# Designing a nanobody against an archaeal Mrr-like domain

The target is a restriction system protein with an Mrr-like N-terminal domain, from a Candidatus Bathyarchaeota archaeon. The sequence used here may represent just one domain.

Target sequence: MEKRTTKPEYIEPLLNTLKKLGKTEEETLYEQTYKTIKTKLYPSDRAILPNGEPRWRYQMQHMLDGLVESGKIIKKEGKIWVNENQRS

Starting nanobody (VHH): QVQLQESGGGLVQAGGSLRLSCAASGSSISLYDTTWYRQAPGKQREWVATMDDDGRIEYASSVEGRFTLSRDNAKNTVYLQMNSLKPEDTAVYYCNLFRGMRMYWGQGTQVTVSS

Co-folded model of the target and the binder:
């Protein structure tokens, strides 16, 4: 089984990047998060899935969606930011 | 609109060389990660090499030492120099530009390496 980037290895950089950026555009979040992990991606993460997307991009989107669903990140009207007032 | 056109493919004997070109229009290639992928019949499209927007280059282990990625910003063109070609390198080669949520593909160029 080829090595690949794990879920926490997407989640941590997403949150860290968004905390540094503050309220921003989703496009900017993807651009800046990718810059922090691009040298750590495995070849298997760069493989193209049947839907035409690289695995890393699909996984990053999937993890971001989970963070929004759980309320840890707020996405509204094209803007995105960390929910600093989330109840623990 | 960003458009990509690959060229330089063809038929070559094992051990030979080819240089692929990917000419871009509609935006500067320096703003994007530039990636070559390849797809052999019946197989998944496979990552080959990436040059990021900082100029850093990374290769798949199967091609490292044999393939060289470069770009010419004045011509808005990225190149893949393929040396010591093997029959296993036979594939359609695709150029890809990527930034953020934007991704663009060329139509591909056929490389056939005969034994």
């Amino acid at each position: 089984m080829e090595k690949r980037t794990t879920k926490p290895e997407y989640i941590e950089p997403l949150l860290n990047t968004l905390k540094k950026l503050g309220k921003t555009e989703e496009e900017t979040l993807y651009e800046q998060t990718y810059k922090t992990i691009k040298t750590k991606l495995y070849p298997s993460d760069r493989a193209i899935l049947p839907n035409g997307e690289p695995r890393w991009r699909y996984q990053m989107q999937h993890m971001l969606d989970g963070l929004v669903e759980s309320g840890k990140i707020i996405k509204k009207e094209g803007k995105i930011w960390v929910n600093e007032n989330q109840r623990s | 609109q960003v458009q990509l056109q690959e060229s330089g493919g063809g038929l070559v004997q094992a051990g030979g060389s080819l240089r692929l070109s990917c000419a871009a229009s509609g935006s500067s290639i320096s703003l994007y990660d530039t990636t070559w992928y390849r797809q052999a019949p019946g197989k998944q499209r496979e990552w080959v090499a990436t040059m990021d927007d900082d100029g850093r280059i990374e290769y798949a282990s199967s091609v490292e030492g044999r393939f060289t990625l470069s770009r010419d910003n004045a011509k808005n063109t990225v190149y893949l120099q393929m040396n010591s070609l093997k029959p296993e390198d036979t594939a359609v080669y695709y150029c890809n530009l990527f930034r953020g949520m934007r991704m663009y593909w060329g139509q591909g160029t056929q490389v056939t390496v005969s034994s």

The site is mostly helical, comprising target residues E27, Y30, E31, Y34, K38, T39, P43, R46, W56 and R57, with L41, I48, G52 and P54 in loops. Numbering runs sequentially along each chain and follows no antibody scheme. Every structure and effect on binding described here is a computed estimate, and none has been measured.

The binder approaches with its three complementarity-determining regions (CDRs) and part of its framework. Each design is made from the best one so far, called the baseline, and compared with it.

## The starting contacts of the CDR loops

With D54Y, the modelled complex seems much more loosely bound. In the baseline, binder D54 in CDR2 forms a salt bridge with target K38. Tyrosine removes the negative charge and adds a bulky ring, either of which may disturb this patch. The variant cannot be placed reliably on the target, so its new contacts are unknown.

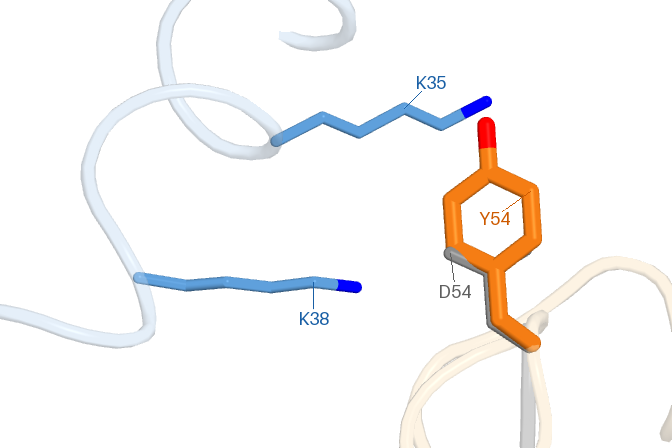
D54Y beside target K35 and K38, with the old side chain in gray, the new one in orange and target residues in blue. These views use one predicted model apiece and draw its polar contacts as dashes; a bond that most other predictions lack is treated as absent in the text.

The binder with I57K, F98N and M101G is predicted to underperform the baseline by a wide margin. Binder I57 in CDR2 has no lasting contact, but the other two residues sit in CDR3 at the interface. F98 lies against target Y34, W56 and R57, while M101 covers target E26, E27 and Y30 and makes backbone hydrogen bonds to target E27 and R57. No dependable binding geometry emerges. Lost packing is a plausible cause, although no single change can be blamed.

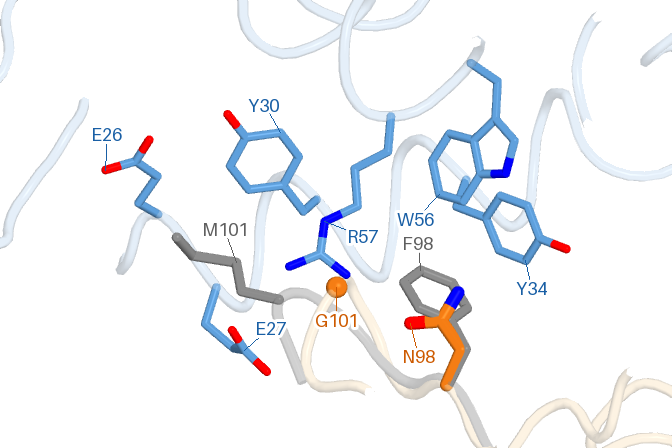
M101G and F98N, overlaid on the earlier design's pose, near target E27, Y30, Y34, W56 and R57.

Once R56Y, F98D and M103N are introduced, the predicted interaction weakens sharply. Binder R56 in CDR2 originally rests on target T39, and binder M103 in CDR3 on target P54. The changes put a charge beside the target's aromatic rings and a short polar group beside its proline. Both could be costly, but the variant's position is too uncertain to tell.

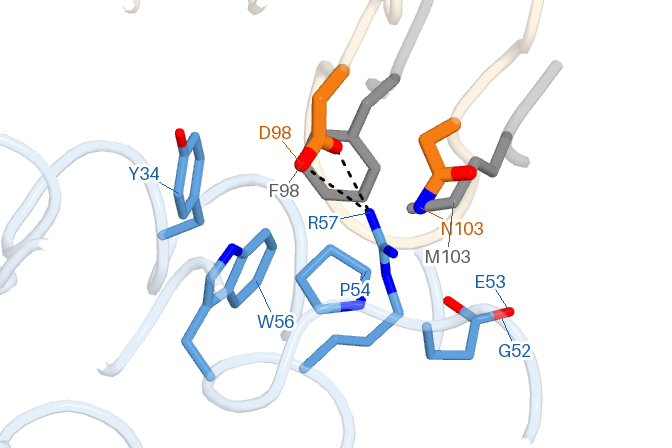
F98D and M103N near target Y34, P54, W56 and R57.

In simulations of the complex, the T50Y, D53Y and R99P variant binds far less favorably than the baseline. In the baseline's CDR2, T50 only grazes target R46, whereas D53 forms salt bridges with target K35 and K38. Binder R99 in CDR3 pairs with target E31. Neither tyrosine nor proline can keep these charge pairs, and proline also restricts the backbone, which may be why no clear arrangement is found.

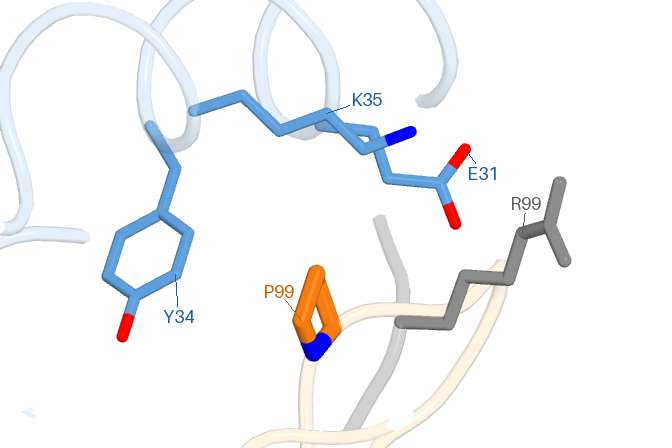
R99P near target E31, Y34 and K35.

If the binder takes on F98G and M101L, its engagement with the target will likely be impaired. Glycine gives up the ring that meets target Y34, W56 and R57, and leucine puts a branched chain where methionine lies along target E27 and Y30. The model does not settle on a placement, and the two effects cannot be separated.

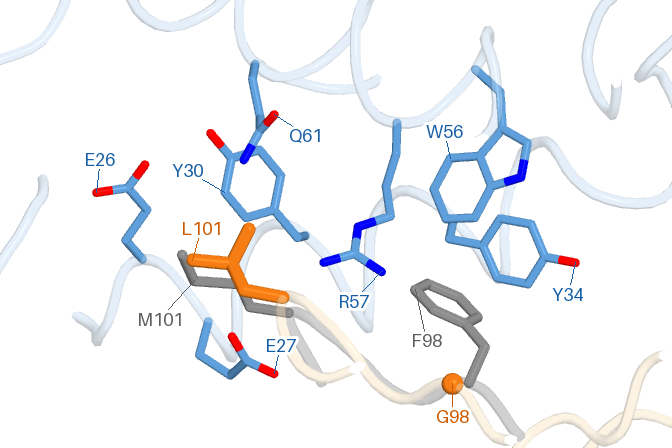
M101L and F98G near target E27, Y30, Y34, W56 and R57.

With D33E, R56S and R102Q, the computed complex seems far more loosely bound. In the baseline, D33 in CDR1 hydrogen-bonds to target Y34, R56 touches target T39, and R102 in CDR3 forms salt bridges with target E27 and E31. A longer acid may misplace the hydrogen bond, and losing the arginines may cost packing and charge pairing. These remain guesses, since the variant has no trustworthy docked structure.

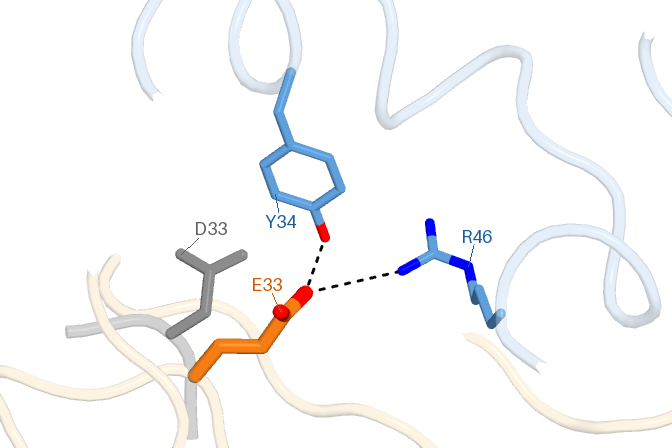
D33E near target Y34 and R46.

## CDR3 and the target's aromatic residues

The binder with F98N alone is predicted to outbind the baseline. Asparagine stays against target Y34 and W56, gives up the contact with target R57, and adds a hydrogen bond to Y34. Tyrosine offers a polar hydroxyl as well as a ring, so a small neutral amide may suit it better than phenylalanine does.

Other contacts shift too. Binder D33 gains packing and a salt bridge with target K38, while binder D52 and D54 lose their bridges to it. At target E27, binder R102 gains packing and binder M101 loses its backbone hydrogen bond. This design becomes the baseline. The earlier setback involving F98N therefore probably reflects the changes that accompanied it.

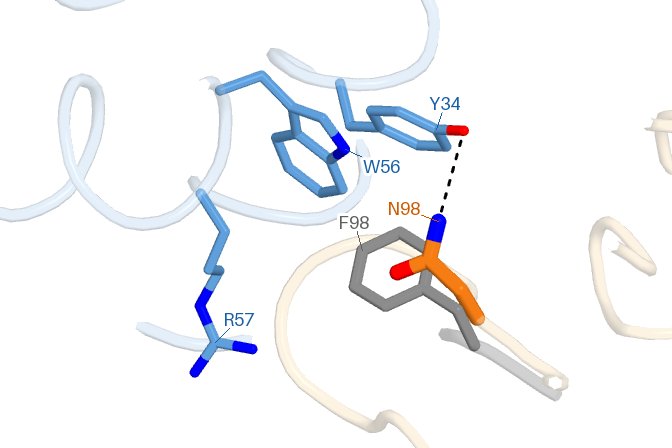
F98N beside target Y34, W56 and R57.

Once T50M and M101F are introduced, the modelled interaction strengthens. Binder position 50 goes from brushing target R46 to having no persistent contact. Binder F101 keeps the methionine's packing against target E27 and Y30 and its backbone hydrogen bond to target R57. A flat, rigid ring may fit this surface well, though the pair of changes shares the credit. Binder D33 and D52 lose packing against target K38, as does binder R102 against target E27, so the contacts alone do not explain the gain. Both changes enter the baseline.

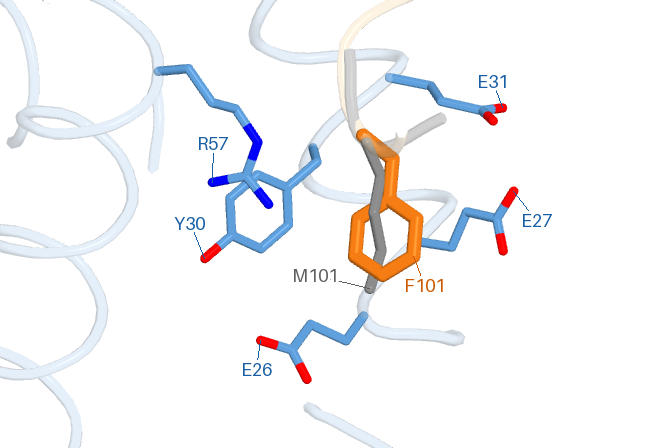
M101F near target E27, Y30 and R57.

## Binder positions 52 and 101

In simulations, the D52W and F101H variant binds much less favorably than the baseline. Binder D52 in CDR2, which again bridges to target K38 in this baseline, gives way to a large ring lying against target K38 and T39. Histidine keeps the same partners as F101. New contacts even appear, from binder D33, M50 and the G100 backbone to target K38, R46 and R57 respectively. The lost charge or the more polar ring at 101 may outweigh them.

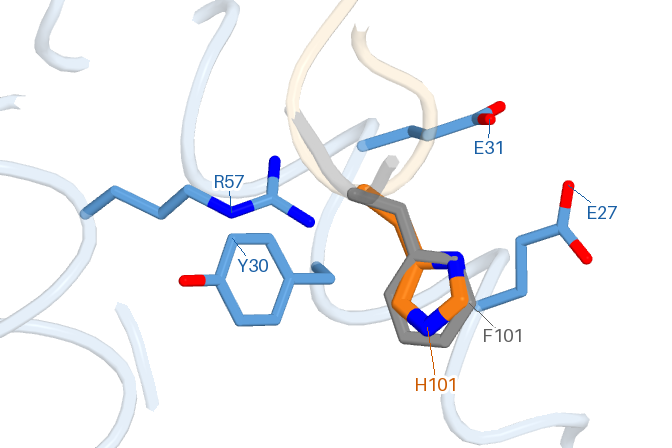
F101H near target E27, Y30 and R57.

If the binder takes on D52N, its engagement will likely be impaired. Asparagine is about the size of aspartate but neutral, and the salt bridge with target K38 dwindles to glancing contact with target K38 and T39. Binder E58 also loses its bridge to target R46, although binder D33 and M50 gain packing against target K38 and R46. The amide seems to surrender a charge pair while offering little in its place.

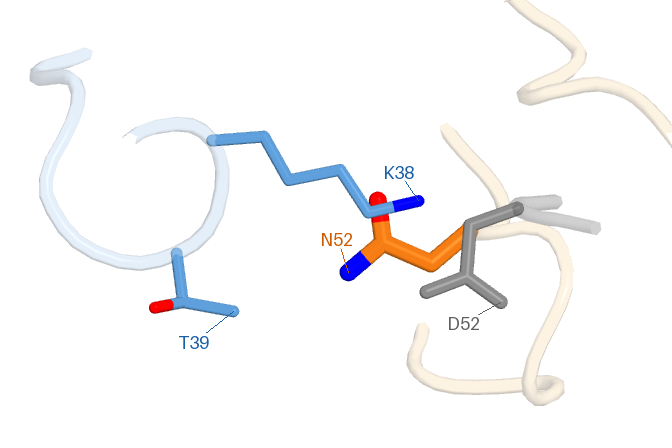
D52N beside target K38 and T39.

With F101I, the predicted complex seems much more loosely bound. Isoleucine still meets target E27 and Y30 and keeps the backbone hydrogen bond to target R57. Binder D52 even gains packing against target K38, and binder R102 a salt bridge with target E27, so the contacts do not account for the drop. As this is the only change, hydrophobicity alone appears insufficient at 101. Branching close to the backbone may fit less well than a ring or a flexible methionine.

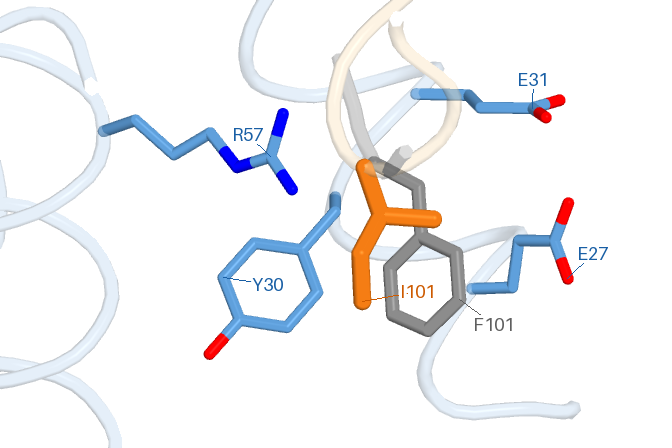
F101I near target E27, Y30 and R57.

The binder with S28I and F101G is expected to fall far short of the baseline. Binder S28 in CDR1 makes no stable contact, while glycine at 101 removes the whole side chain facing target E27 and Y30. The variant's placement is unresolved. The missing ring is the likelier cause, though S28I is not tested separately.

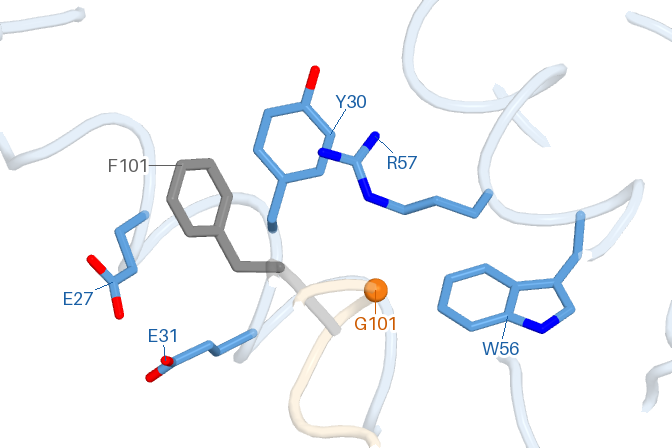
F101G, overlaid on the earlier design's pose, near target E27, Y30 and R57.

## Across CDR2 and CDR3

Once D53P, R56L and N98G are introduced, the computed interaction weakens greatly. Binder R56 has only a marginal contact with target T39 to lose. However, proline cannot keep the salt bridge from binder D53 to target K38, and glycine lacks the amide with which binder N98 meets target Y34 and W56. Together these losses may explain why no convincing complex forms.

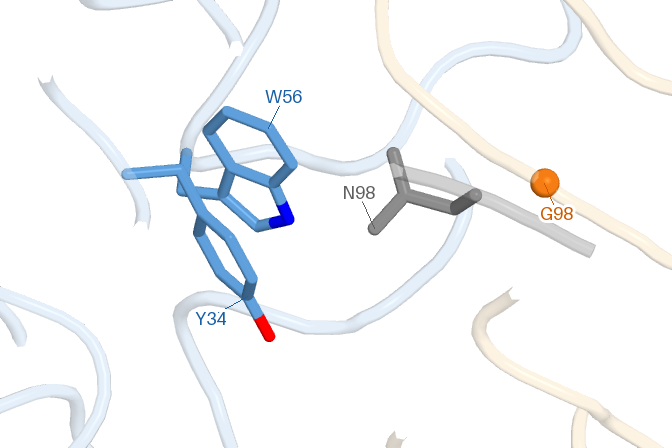
N98G beside target Y34 and W56.

In simulations, the D53W, G100L and F101V variant binds far less favorably than the baseline. Binder G100 in CDR3 sits lightly among target Y30, E31, Y34, W56 and R57, where a leucine may have no room. Tryptophan removes the charge facing target K38, and valine, like isoleucine, branches close to the backbone. Any of these could contribute, and the model offers no reliable geometry to distinguish them.

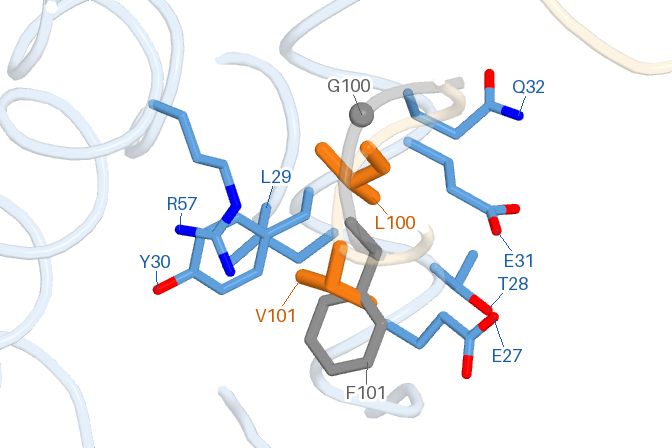
G100L and F101V, overlaid on the earlier design's pose, near target E27, Y30, E31 and R57.

If the binder takes on M50T, D52L and E58Q, all in CDR2, its engagement will likely be enhanced. The restored threonine rests against target R46, which methionine did not steadily contact. Leucine trades the salt bridge with target K38 for packing, and glutamine trades the bridge with target R46 for a hydrogen bond. Binder D33 and framework W47 also gain packing against target K38 and P43 respectively.

Lysine has a long hydrocarbon stem, which leucine may cover better than asparagine and with less bulk than tryptophan. Binder D33 and D53 still supply negative charge nearby. The three changes cannot be credited individually, and all pass into the baseline.

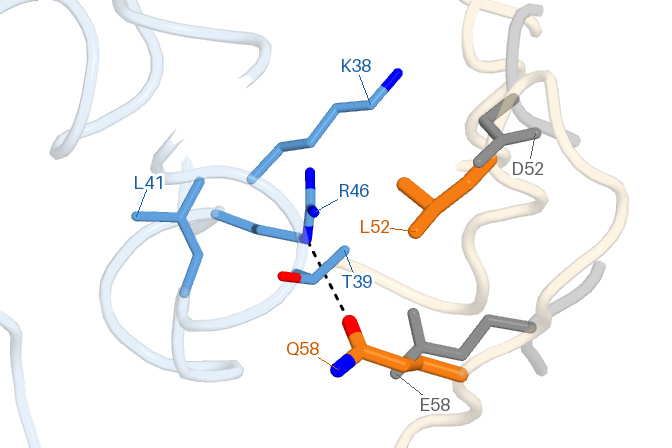
E58Q and D52L near target K38, T39 and R46.

With N98G, F101L and M103Q, the modelled complex seems far more loosely bound. These CDR3 changes remove the hydrogen-bonding amide beside target Y34, replace the ring against target E27 and Y30, and put a polar group where methionine covers target P54 and W56. The variant has no well-defined position, perhaps because the loop is disturbed at several points at once.

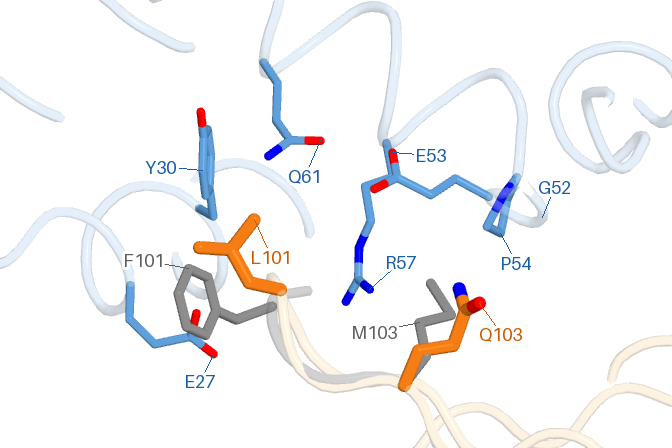
F101L and M103Q near target E27, Y30, P54 and R57.

The binder with R99S and M103R is predicted to underperform the baseline badly. Serine is too short and lacks the charge to reproduce the packing and salt bridge between binder R99 and target E31. Arginine at 103 brings a charge to the largely nonpolar surface of target P54 and W56. With the placement again uncertain, either change may be responsible.

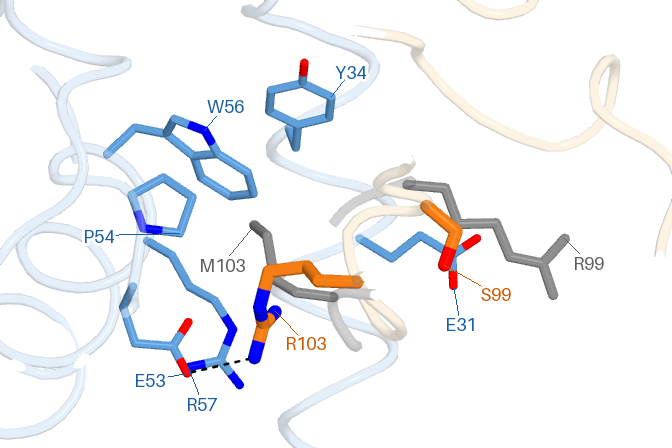
M103R and R99S near target E31, P54 and W56.

## The assembled interface

The best design overall carries D52L, E58Q, F98N and M101F, with position 50 back at threonine. It is predicted to bind far better than the starting nanobody, and its interface is modelled with confidence.

Final sequence: QVQLQESGGGLVQAGGSLRLSCAASGSSISLYDTTWYRQAPGKQREWVATMLDDGRIQYASSVEGRFTLSRDNAKNTVYLQMNSLKPEDTAVYYCNLNRGFRMYWGQGTQVTVSS

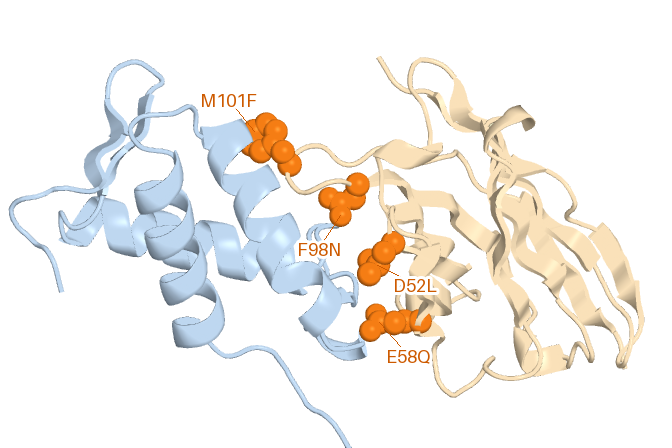
The whole final complex, with the target in pale blue, the binder in pale orange and side chains that differ from the start as orange spheres.

## What this target wants from a binder

The predictions favor a CDR3 shaped closely to the target's aromatic residues. The clearest evidence, from single changes, is for asparagine over phenylalanine at binder position 98, hydrogen-bonding to target Y34, and phenylalanine over isoleucine at 101, against target E27 and Y30. Combined changes also suggest keeping a small G100, a positive R99 opposite target E31, and a nonpolar M103 over target P54 and W56.

Around target K38, the predictions favor acidic side chains at binder positions 33 and 53, with leucine packing at 52 when accompanied by T50 and Q58 beside target R46. The framework completes the modelled interface, though it was never varied: binder Y37 hydrogen-bonds to the backbone of target R46, binder W47 covers target P43 and R46, and binder Y37, R45 and W105 surround target I48.

The predictions disfavor tyrosine at binder position 54, asparagine at 52 and isoleucine at 101. With less certainty, because they appear only in combination, they also argue against glycine at 98 or 101, bulky rings at 52 or 53, polar residues at 103, and removing the arginine at 99.